# Fitting a two-helix minibinder to a DUF1896 protein

The surface this binder covers is a mostly helical face of a DUF1896 domain-containing protein, with a short N-terminal loop along one edge. Aromatic and aliphatic side chains make up much of it, with polar groups scattered among them. The binder is 64 residues long and lays two helices across that face.

Target sequence: MTAIHFSYYELSLLAFLRESHPEKADDIPFVKERAAGASEAYAEAFNAGLPIAECIGIANNTLYAGLHFSRHDTISSVLWNEFSAEVPLEAVRETAIRLRPLLESIFAKYPISDEFAYMPEYNSLYTEITGFVQLKLEEDGIL

Starting binder: MTISEVRKEMQEIVEKLIPIYRELQKMAKKAKGKKRKKIQEIIEKIFQIFGAYIHVEQLEKEEQ

Predicted starting complex, target first:
């Protein structure tokens, strides 16, 4: 790979994806498409004379749209809060990554959106994930 | 120092500030009144640095 420099938009989105959407962090076409849209949003706001801080805020809205709710972070929270005796802290991230595809049928039942974590249905999802993890431990002895 | 060398140095700073600004946003959502406003002002200052980096990138491209 040549010495290619990442734009602000690519740096920002990749850092976020690695943390909260690790299944998307290697999807370079996705990252480039979002970065292009954010760059365009920044330029439009800047050319309209908006302050730089507002331009960045507008660009970030484009960058992160539809990504504010994280399945990975939700699974990690369940493991951290409910299974700390069974899953050591250093294993939480890898465990959550392994569990995520197994939980797809559960996630599919809920109206996942940028606002979902603030909806009452979040508690139902959290409980259902907790129950799944408990059953997997009982059946397989490991996560 | 060249514009490219300036950009490279600024990239290291931006990489560290990105997670910091995200943590500040989480704090601002939980905060009320004066504390929330103060946190938002800090985020705005960080965004000035992000904007500076975007414009340094543009200068670098124009020289190539």
């Amino acid at each position: 790979m040549t010495a290619i420099h990442f734009s602000y938009y690519e740096l920002s989105l990749l850092a976020f994806l690695r943390e909260s959407h690790p299944e998307k962090a290697d999807d370079i076409p996705f990252v480039k498409e979002r970065a292009a849209g954010a760059s365009e949003a920044y330029a439009e706001a800047f050319n309209a004379g908006l302050p730089i801080a507002e331009c960045i805020g507008i660009a970030n809205n484009t960058l992160y749209a539809g990504l504010h709710f994280s399945r990975h972070d939700t699974i990690s929270s369940v493991l951290w809060n409910e299974f700390s005796a069974e899953v050591p802290l250093e294993a939480v991230r890898e465990t959550a990554i392994r569990l995520r595809p197994l939980l797809e049928s559960i996630f599919a039942k809920y109206p996942i959106s940028d606002e979902f974590a603030y909806m009452p249905e979040y508690n139902s999802l959290y409980t259902e994930i907790t129950g799944f993890v408990q059953l997997k431990l009982e059946e397989d002895g490991i996560l | 120092m060249t514009i490219s060398e300036v950009r490279k140095e600024m990239q290291e700073i931006v990489e560290k500030l990105i997670p910091i600004y995200r943590e500040l946003q989480k704090m601002a959502k939980k905060a009320k009144g004066k504390k929330r406003k103060k946190i938002q002002e800090i985020i705005e200052k960080i965004f000035q640095i992000f904007g500076a980096y975007i414009h340094v990138e543009q200068l670098e491209k124009e020289e190539q």

Nothing here has been made or tested: all structures and binding effects are computed predictions. Each mutant is built on the current lead and compared with it. Swaps are always in the binder, and target residues are labelled as such.

## The two helices and the face beneath them

H55->P changes a helix 2 histidine that hydrogen-bonds to target Y42 and rests against target Y42 and F46. The predicted call is that binding is sharply down, and the mutant finds no reliable placement on the target. Proline cannot make the histidine's hydrogen bond and tends to distort a helix, so both problems may contribute.

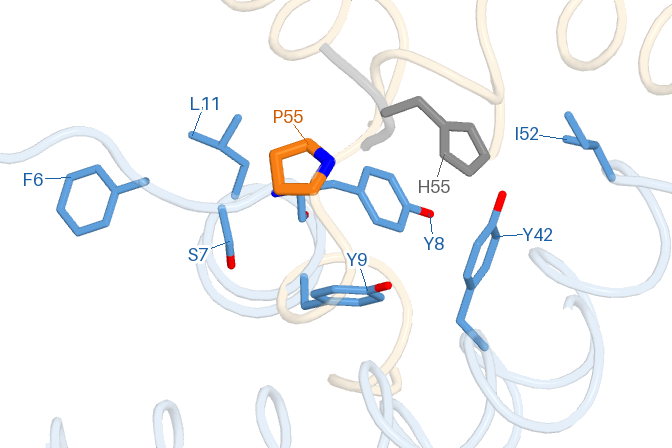
H55->P on the earlier pose, near target Y8, Y42 and I52, with the old side chain gray, the new one orange and target residues blue. Throughout, dashed lines are the polar contacts of just the one model drawn; the discussion ignores those that don't recur across predictions.

I18->N + R22->M + K29->H all fall in helix 1. I18 lies against target L11 and S12, R22 leans on target F16 and hydrogen-bonds to target Y64, and K29 grazes target Y118. Introduced into the current lead, the set produces a predicted loss in binding. N18 only brushes target S12 and Y64, M22 touches target F16 and Y64 without the hydrogen bond, and H29 meets target Y118. Losing the nonpolar cover over target L11 is a plausible cost, though the swaps cannot be separated.

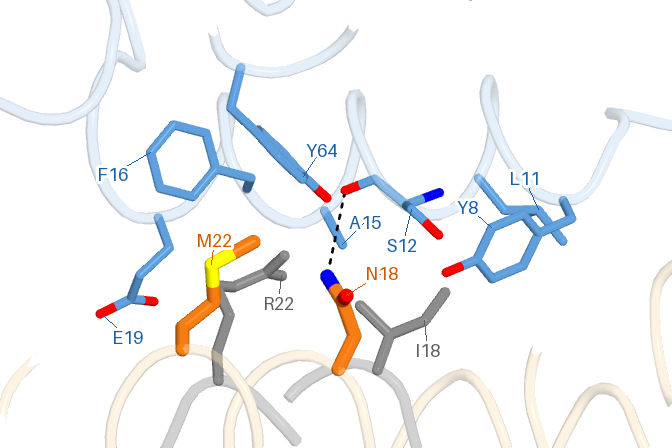
R22->M and I18->N beside target L11, S12, F16 and Y64.

V14->W enlarges a helix 1 residue that makes only glancing contact with target Y8 and L11. This binder is a far weaker predicted hit than the current lead, with no dependable docking position. The space around the valine is probably too small for an indole ring.

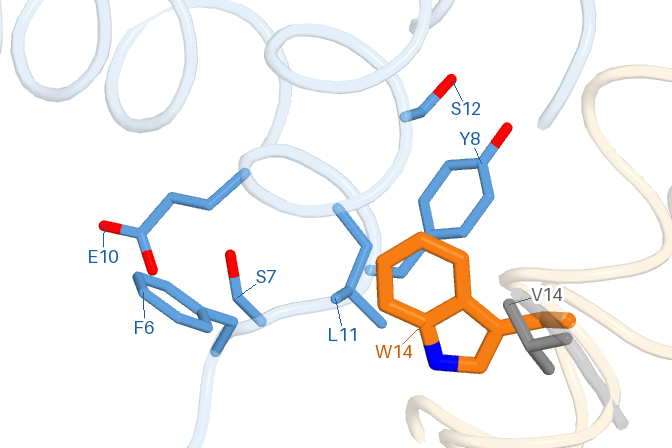
V14->W on the earlier pose, near target F6, Y8 and L11.

K8->E + R22->N + F47->D spans both helices. K8 has no lasting contact, R22 engages target F16 and Y64, and F47 sits against target A53 and I56. The thing to know about this set is that it is predicted to weaken the interaction. E8 and N22 make no sustained contact, while D47 stays against target A53 and I56. Either the vacated spot on target F16 or a carboxylate pressed against nonpolar side chains could explain the drop.

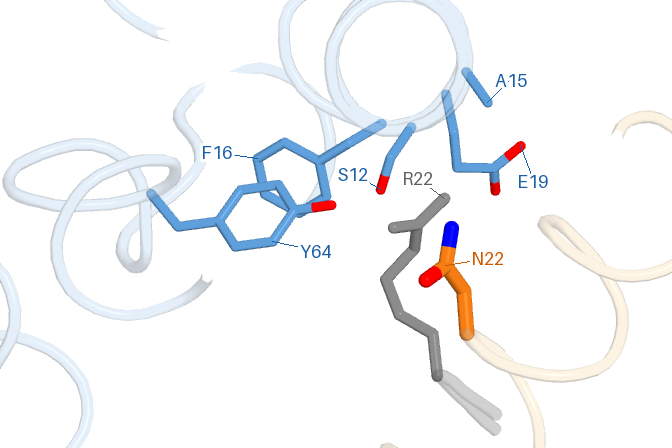
R22->N near target A15, F16, E19 and Y64.

V14->K + I18->Q + R22->W rewrites the stripe of helix 1 that runs from target Y8 past L11 and S12 to F16 and Y64. The call here is that predicted binding is far down. The binder adopts a different pose, in which K14 forms a salt bridge with target E138, Q18 hydrogen-bonds to the same residue, and W22 has no regular partner. Making this stripe more polar may remove what holds it in place, and the new polar contacts do not appear to compensate.

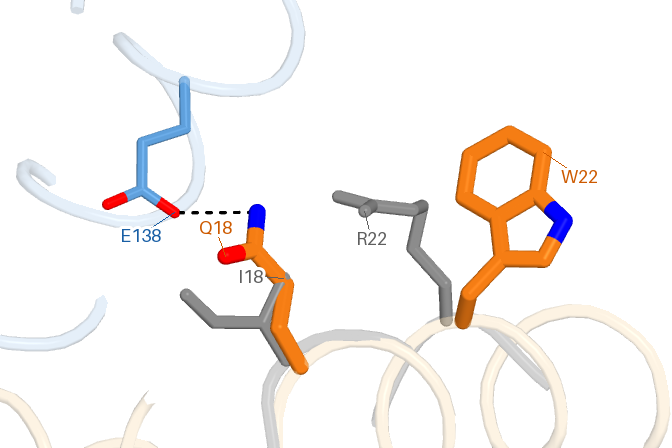
R22->W and I18->Q with target E138, the earlier binder overlaid on the new pose.

Y53->R replaces a helix 2 tyrosine that hydrogen-bonds to the backbone of target F6 and contacts target Y8 and L11. In the current lead, it produces a large loss in modelled binding, and no convincing complex emerges. Arginine can donate hydrogen bonds, but a flexible, charged chain is probably a poor substitute for a ring among these hydrophobic neighbors.

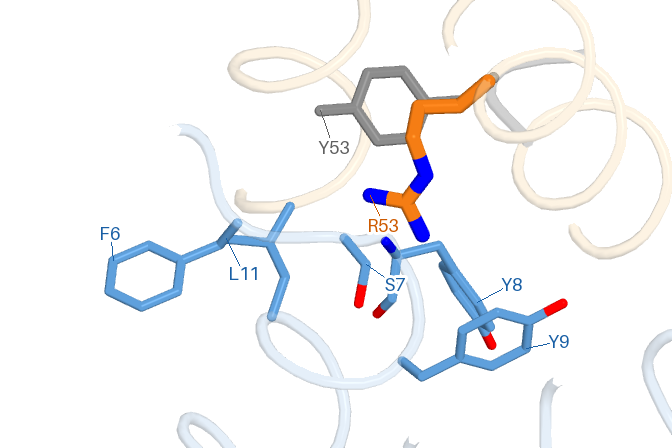
Y53->R on the earlier pose, beside target F6, Y8 and L11.

## Helix 2 beside target Y42 and F46

Q58->F changes a residue toward the end of helix 2 that has no consistent contact with the target. The mutant is a stronger predicted hit and becomes the current lead. F58 settles against target Y42, A43 and F46, likely burying a nonpolar patch that glutamine left open. Elsewhere, H55 picks up target I52. R22 trades its hydrogen bond to target Y64 for contact with target A15 and a salt bridge to target E19, and Y21 loses its hydrogen bond to target N60.

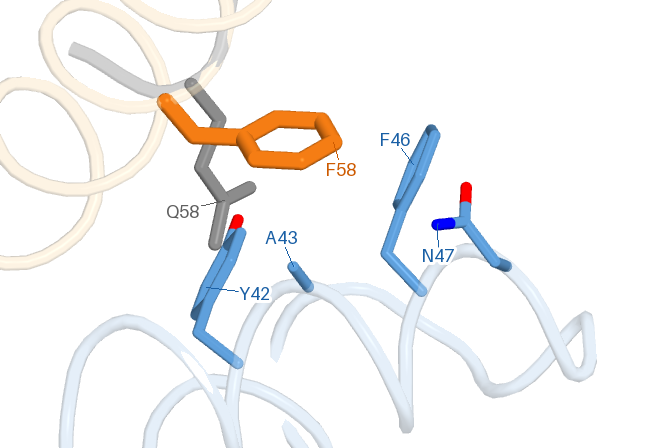
Q58->F beside target Y42, A43, F46 and N47, the earlier binder overlaid on the new pose.

H55->N alters the histidine that now hydrogen-bonds to target Y42 while touching target F46 and I52. The swap is expected to weaken the interaction greatly, and the binder has no well-defined position. Asparagine can hydrogen-bond too, but it probably lacks the reach and ring surface this site calls for.

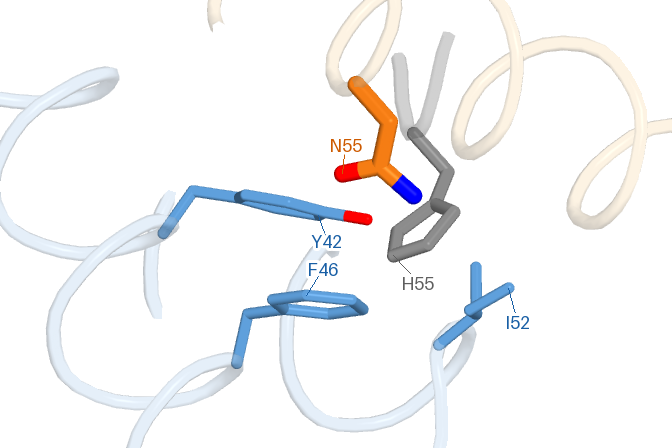
H55->N among target Y42, F46 and I52.

## Helix 1 along the target's N-terminal segment

Q11->E + E15->I + K16->I starts from a Q11 that just grazes target F6, an E15 that rests on target L11, and a K16 with no stable contact. The computed call is that binding is up, so all three swaps carry forward. E11 hydrogen-bonds to target H5, I15 only skims target L11, and I16 stays out of the interface. V14 also closes in on target Y8. The carboxylate's bond to histidine is an appealing explanation, but no swap can take the credit alone.

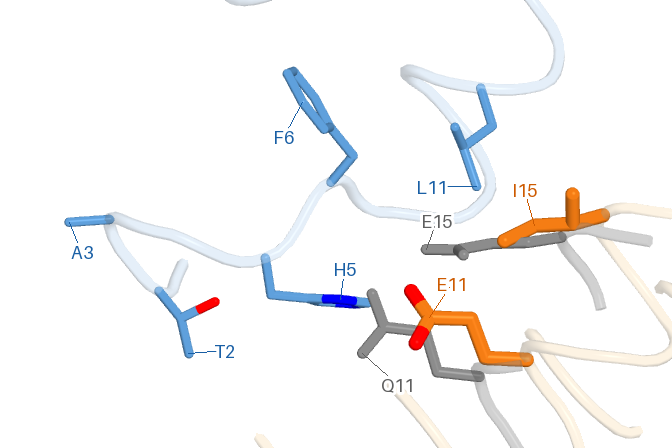
Q11->E and E15->I near target H5, F6 and L11.

R7->E + R22->K + K26->R changes charged residues along helix 1. R7 lies against target H5 and hydrogen-bonds to it, R22 covers target A15 and F16 and pairs with target E19, and K26 barely reaches target E19. Put into the current lead, the set produces a heavy predicted loss, with no trustworthy pose. The charge reversal beside target H5 is the most drastic change chemically, but the two conservative swaps may contribute.

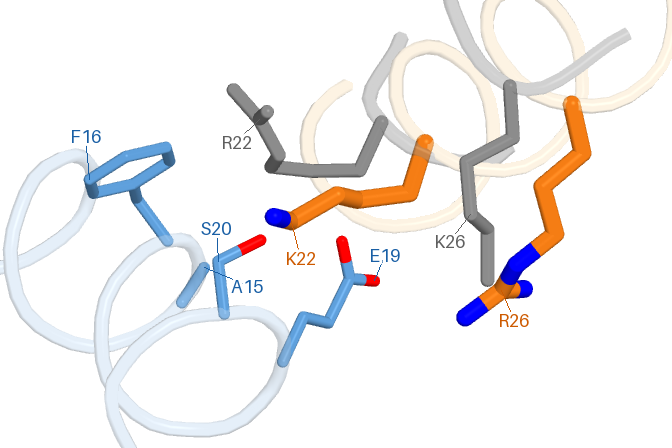
R22->K and K26->R on the earlier pose, near target A15, F16 and E19.

## The C-terminal stretch of helix 2

H55->N returns, this time in the lead carrying E11, I15 and I16, where H55 still bonds to target Y42 and touches target F46 and I52. This binder is a much weaker predicted hit than the current lead. N55 holds no lasting contact, F58 comes away from target A43 and F46, and K61 loses a hydrogen bond to target S39. That pattern suggests H55 helps seat this whole end of the helix.

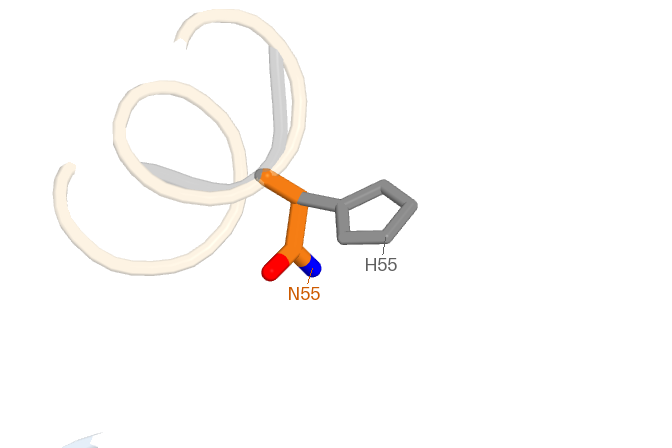
H55->N with the earlier binder overlaid on the new pose and no target residues drawn.

F58->M replaces the ring lying across target Y42, A43 and F46. What to know about this swap is that it weakens the modelled interaction. M58 keeps only target Y42, and H55 slips off target I52. Hydrophobicity alone seems insufficient, as a thin, flexible chain covers less of the patch than a flat ring does.

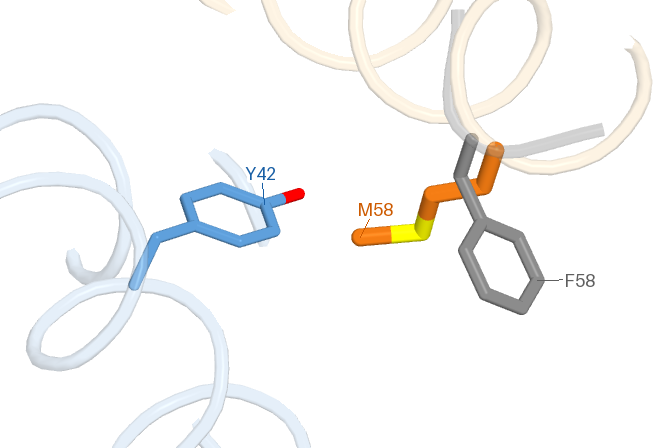
F58->M beside target Y42, the earlier binder overlaid on the new pose.

H55->F puts a different ring where histidine bonds to target Y42 and touches target F46 and I52. The prediction is that binding is steeply down. F55 makes no persistent contact, and F58 loses target Y42 and A43. Phenylalanine is larger and has no ring nitrogen for the hydrogen bond, so aromatic character by itself is apparently not enough.

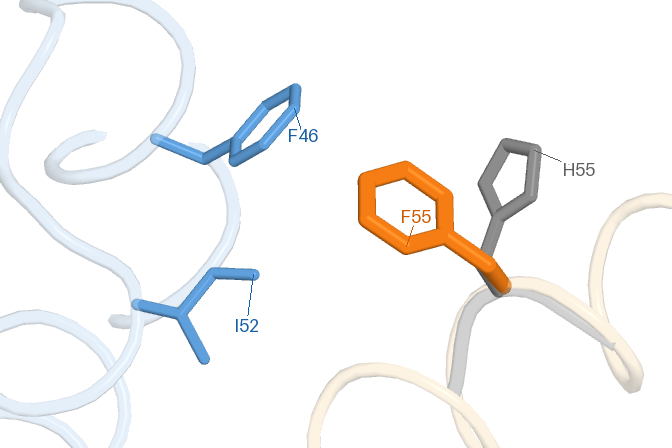
H55->F near target F46 and I52, the earlier binder overlaid on the new pose.

## Both flanks and the middle of the interface

R7->K + I18->A + R22->D affects contacts along helix 1: R7 with target H5, I18 with target L11, and R22 with target A15, F16 and E19. Added to the current lead, these swaps produce a large predicted loss and leave the binding position unresolved. Alanine offers less nonpolar surface, aspartate would put a negative charge near target E19, and lysine may not reproduce arginine's hold on target H5. Their individual shares are unknown.

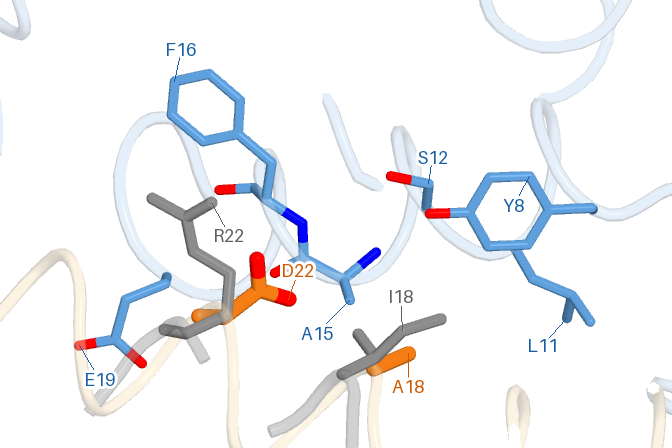
R22->D and I18->A near target L11, A15, F16 and E19.

H55->I sets an aliphatic side chain in place of the histidine among target Y42, F46 and I52. The mutant is predicted to be a far weaker hit, and it does not dock with any certainty. Isoleucine is branched and cannot hydrogen-bond through its side chain. Taken with proline, asparagine and phenylalanine, this suggests the site needs histidine's shape and polarity together.

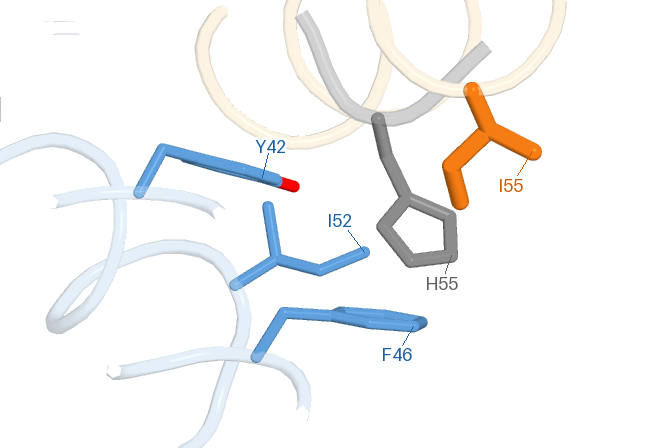
H55->I among target Y42, F46 and I52.

E11->Q + V56->I + F58->R involves the hydrogen bond from E11 to target H5, a V56 with no regular contact, and the F58 ring on target Y42, A43 and F46. The point to take away is that the set is predicted to weaken the interaction. Q11 rests on target L11 instead, while the binder's I56 and R58 make no sustained contact. Both flanks give something up, so either could be responsible.

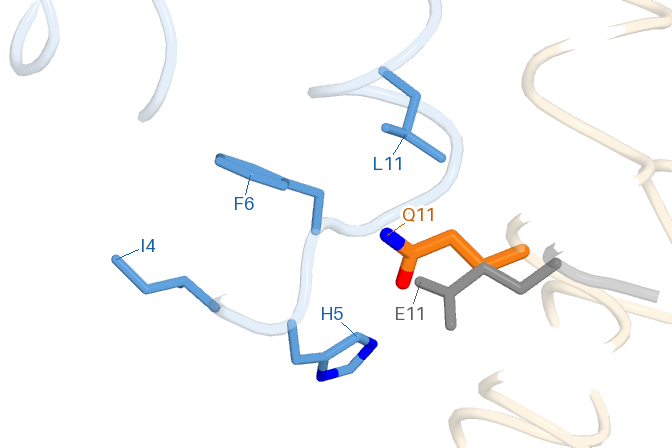
E11->Q near target H5, F6 and L11.

R22->L changes the arginine that lies over target A15, F16 and E19 and forms a salt bridge with the glutamate. The call is that predicted binding is up, and this mutant becomes the current lead. L22 keeps target A15 and F16 without the salt bridge, and F47 gains contact with target N60. Leucine probably covers this nonpolar spot with less flexibility to lose, and an exposed salt bridge is often worth little. K26 also pairs with target E19 in this design. Methionine touched target F16 earlier, but it came with other swaps, so its own effect is unknown.

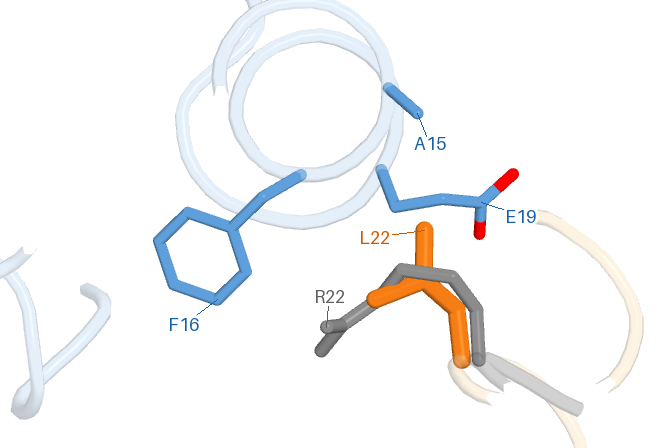
R22->L beside target A15, F16 and E19.

F58->R, now on its own, replaces the ring contacting target Y42, A43 and F46. Introduced into the current lead, it produces a loss in computed binding. R58 finds no steady partner, and H55 loses target I52. This swap could therefore explain at least part of the earlier triple mutant's drop, and it supports the view that the patch prefers an aromatic ring.

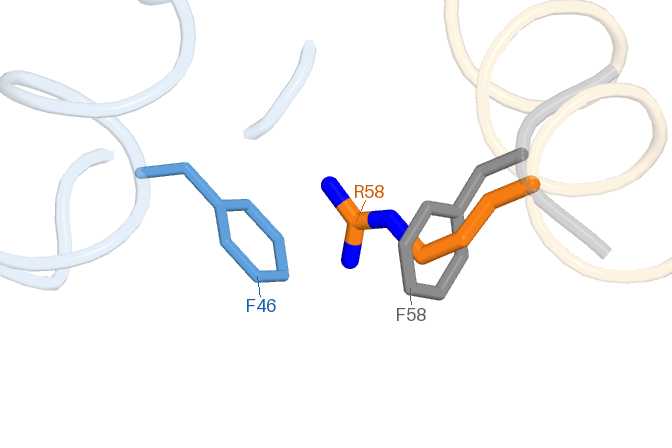
F58->R near target F46, the earlier binder overlaid on the new pose.

I54->M changes a helix 2 residue nestled against target Y8, Y9 and Y42. This binder is a far weaker predicted hit than the current lead. M54 still touches target Y8 and Y9 but reaches target I56 in place of Y42. Isoleucine's compact, branched shape may fit better among the tyrosines, although so modest a change in contacts does not fully explain the size of the loss.

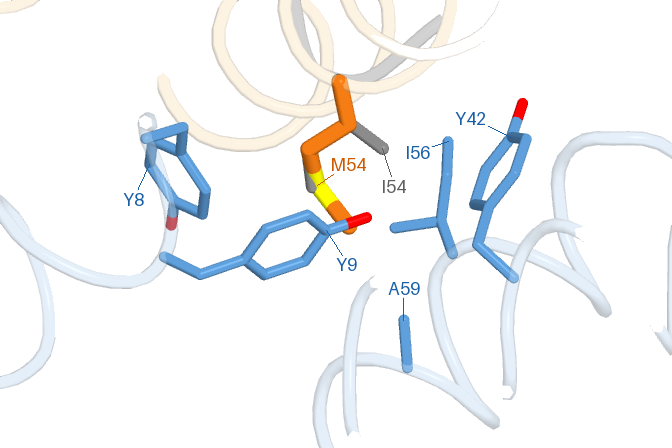
I54->M among target Y8, Y9, Y42 and I56.

## What this target wants

The best design overall carries Q11->E + E15->I + K16->I + R22->L + Q58->F. It is predicted to bind far better than the starting binder, and its interface is modelled with confidence.

Final binder: MTISEVRKEMEEIVIILIPIYLELQKMAKKAKGKKRKKIQEIIEKIFQIFGAYIHVEFLEKEEQ

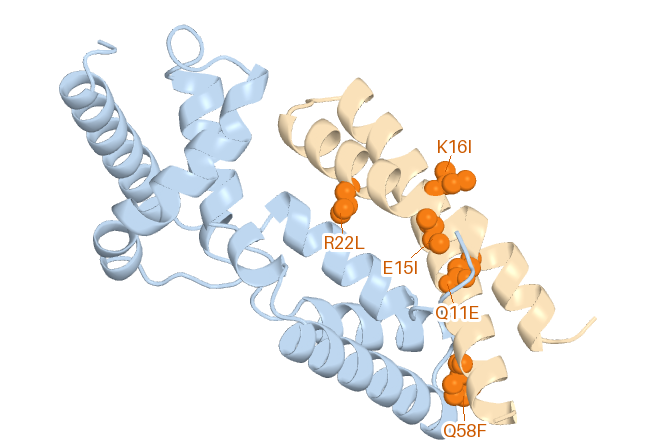
The whole final complex, with the target pale blue, the binder pale orange and side chains that differ from the start shown as orange spheres.

The predictions favor a closely fitted core on helix 2: Y53 against target Y8, branched I54 among target Y8, Y9 and Y42, and H55 hydrogen-bonded to target Y42 beside target F46 and I52. Next to it, they favor phenylalanine at 58 over glutamine, methionine or arginine to cover target Y42, A43 and F46. F47, F50, E57 and K61 add further contacts, though none was swapped alone.

On helix 1, they favor a small side chain at 14 beside target Y8 and leucine at 22 over target A15 and F16. I18 on target L11 and S12 also looks worth keeping, as do R7 and E11 bonding to target H5, but the evidence for those comes only from combined swaps.

The predictions argue against replacing H55, adding a bulky ring at 14, trading I54 for a flexible chain, or putting arginine in place of the rings at 53 and 58. Overall, they favor well-shaped nonpolar contacts and a precisely placed histidine, with charged groups kept toward the edges.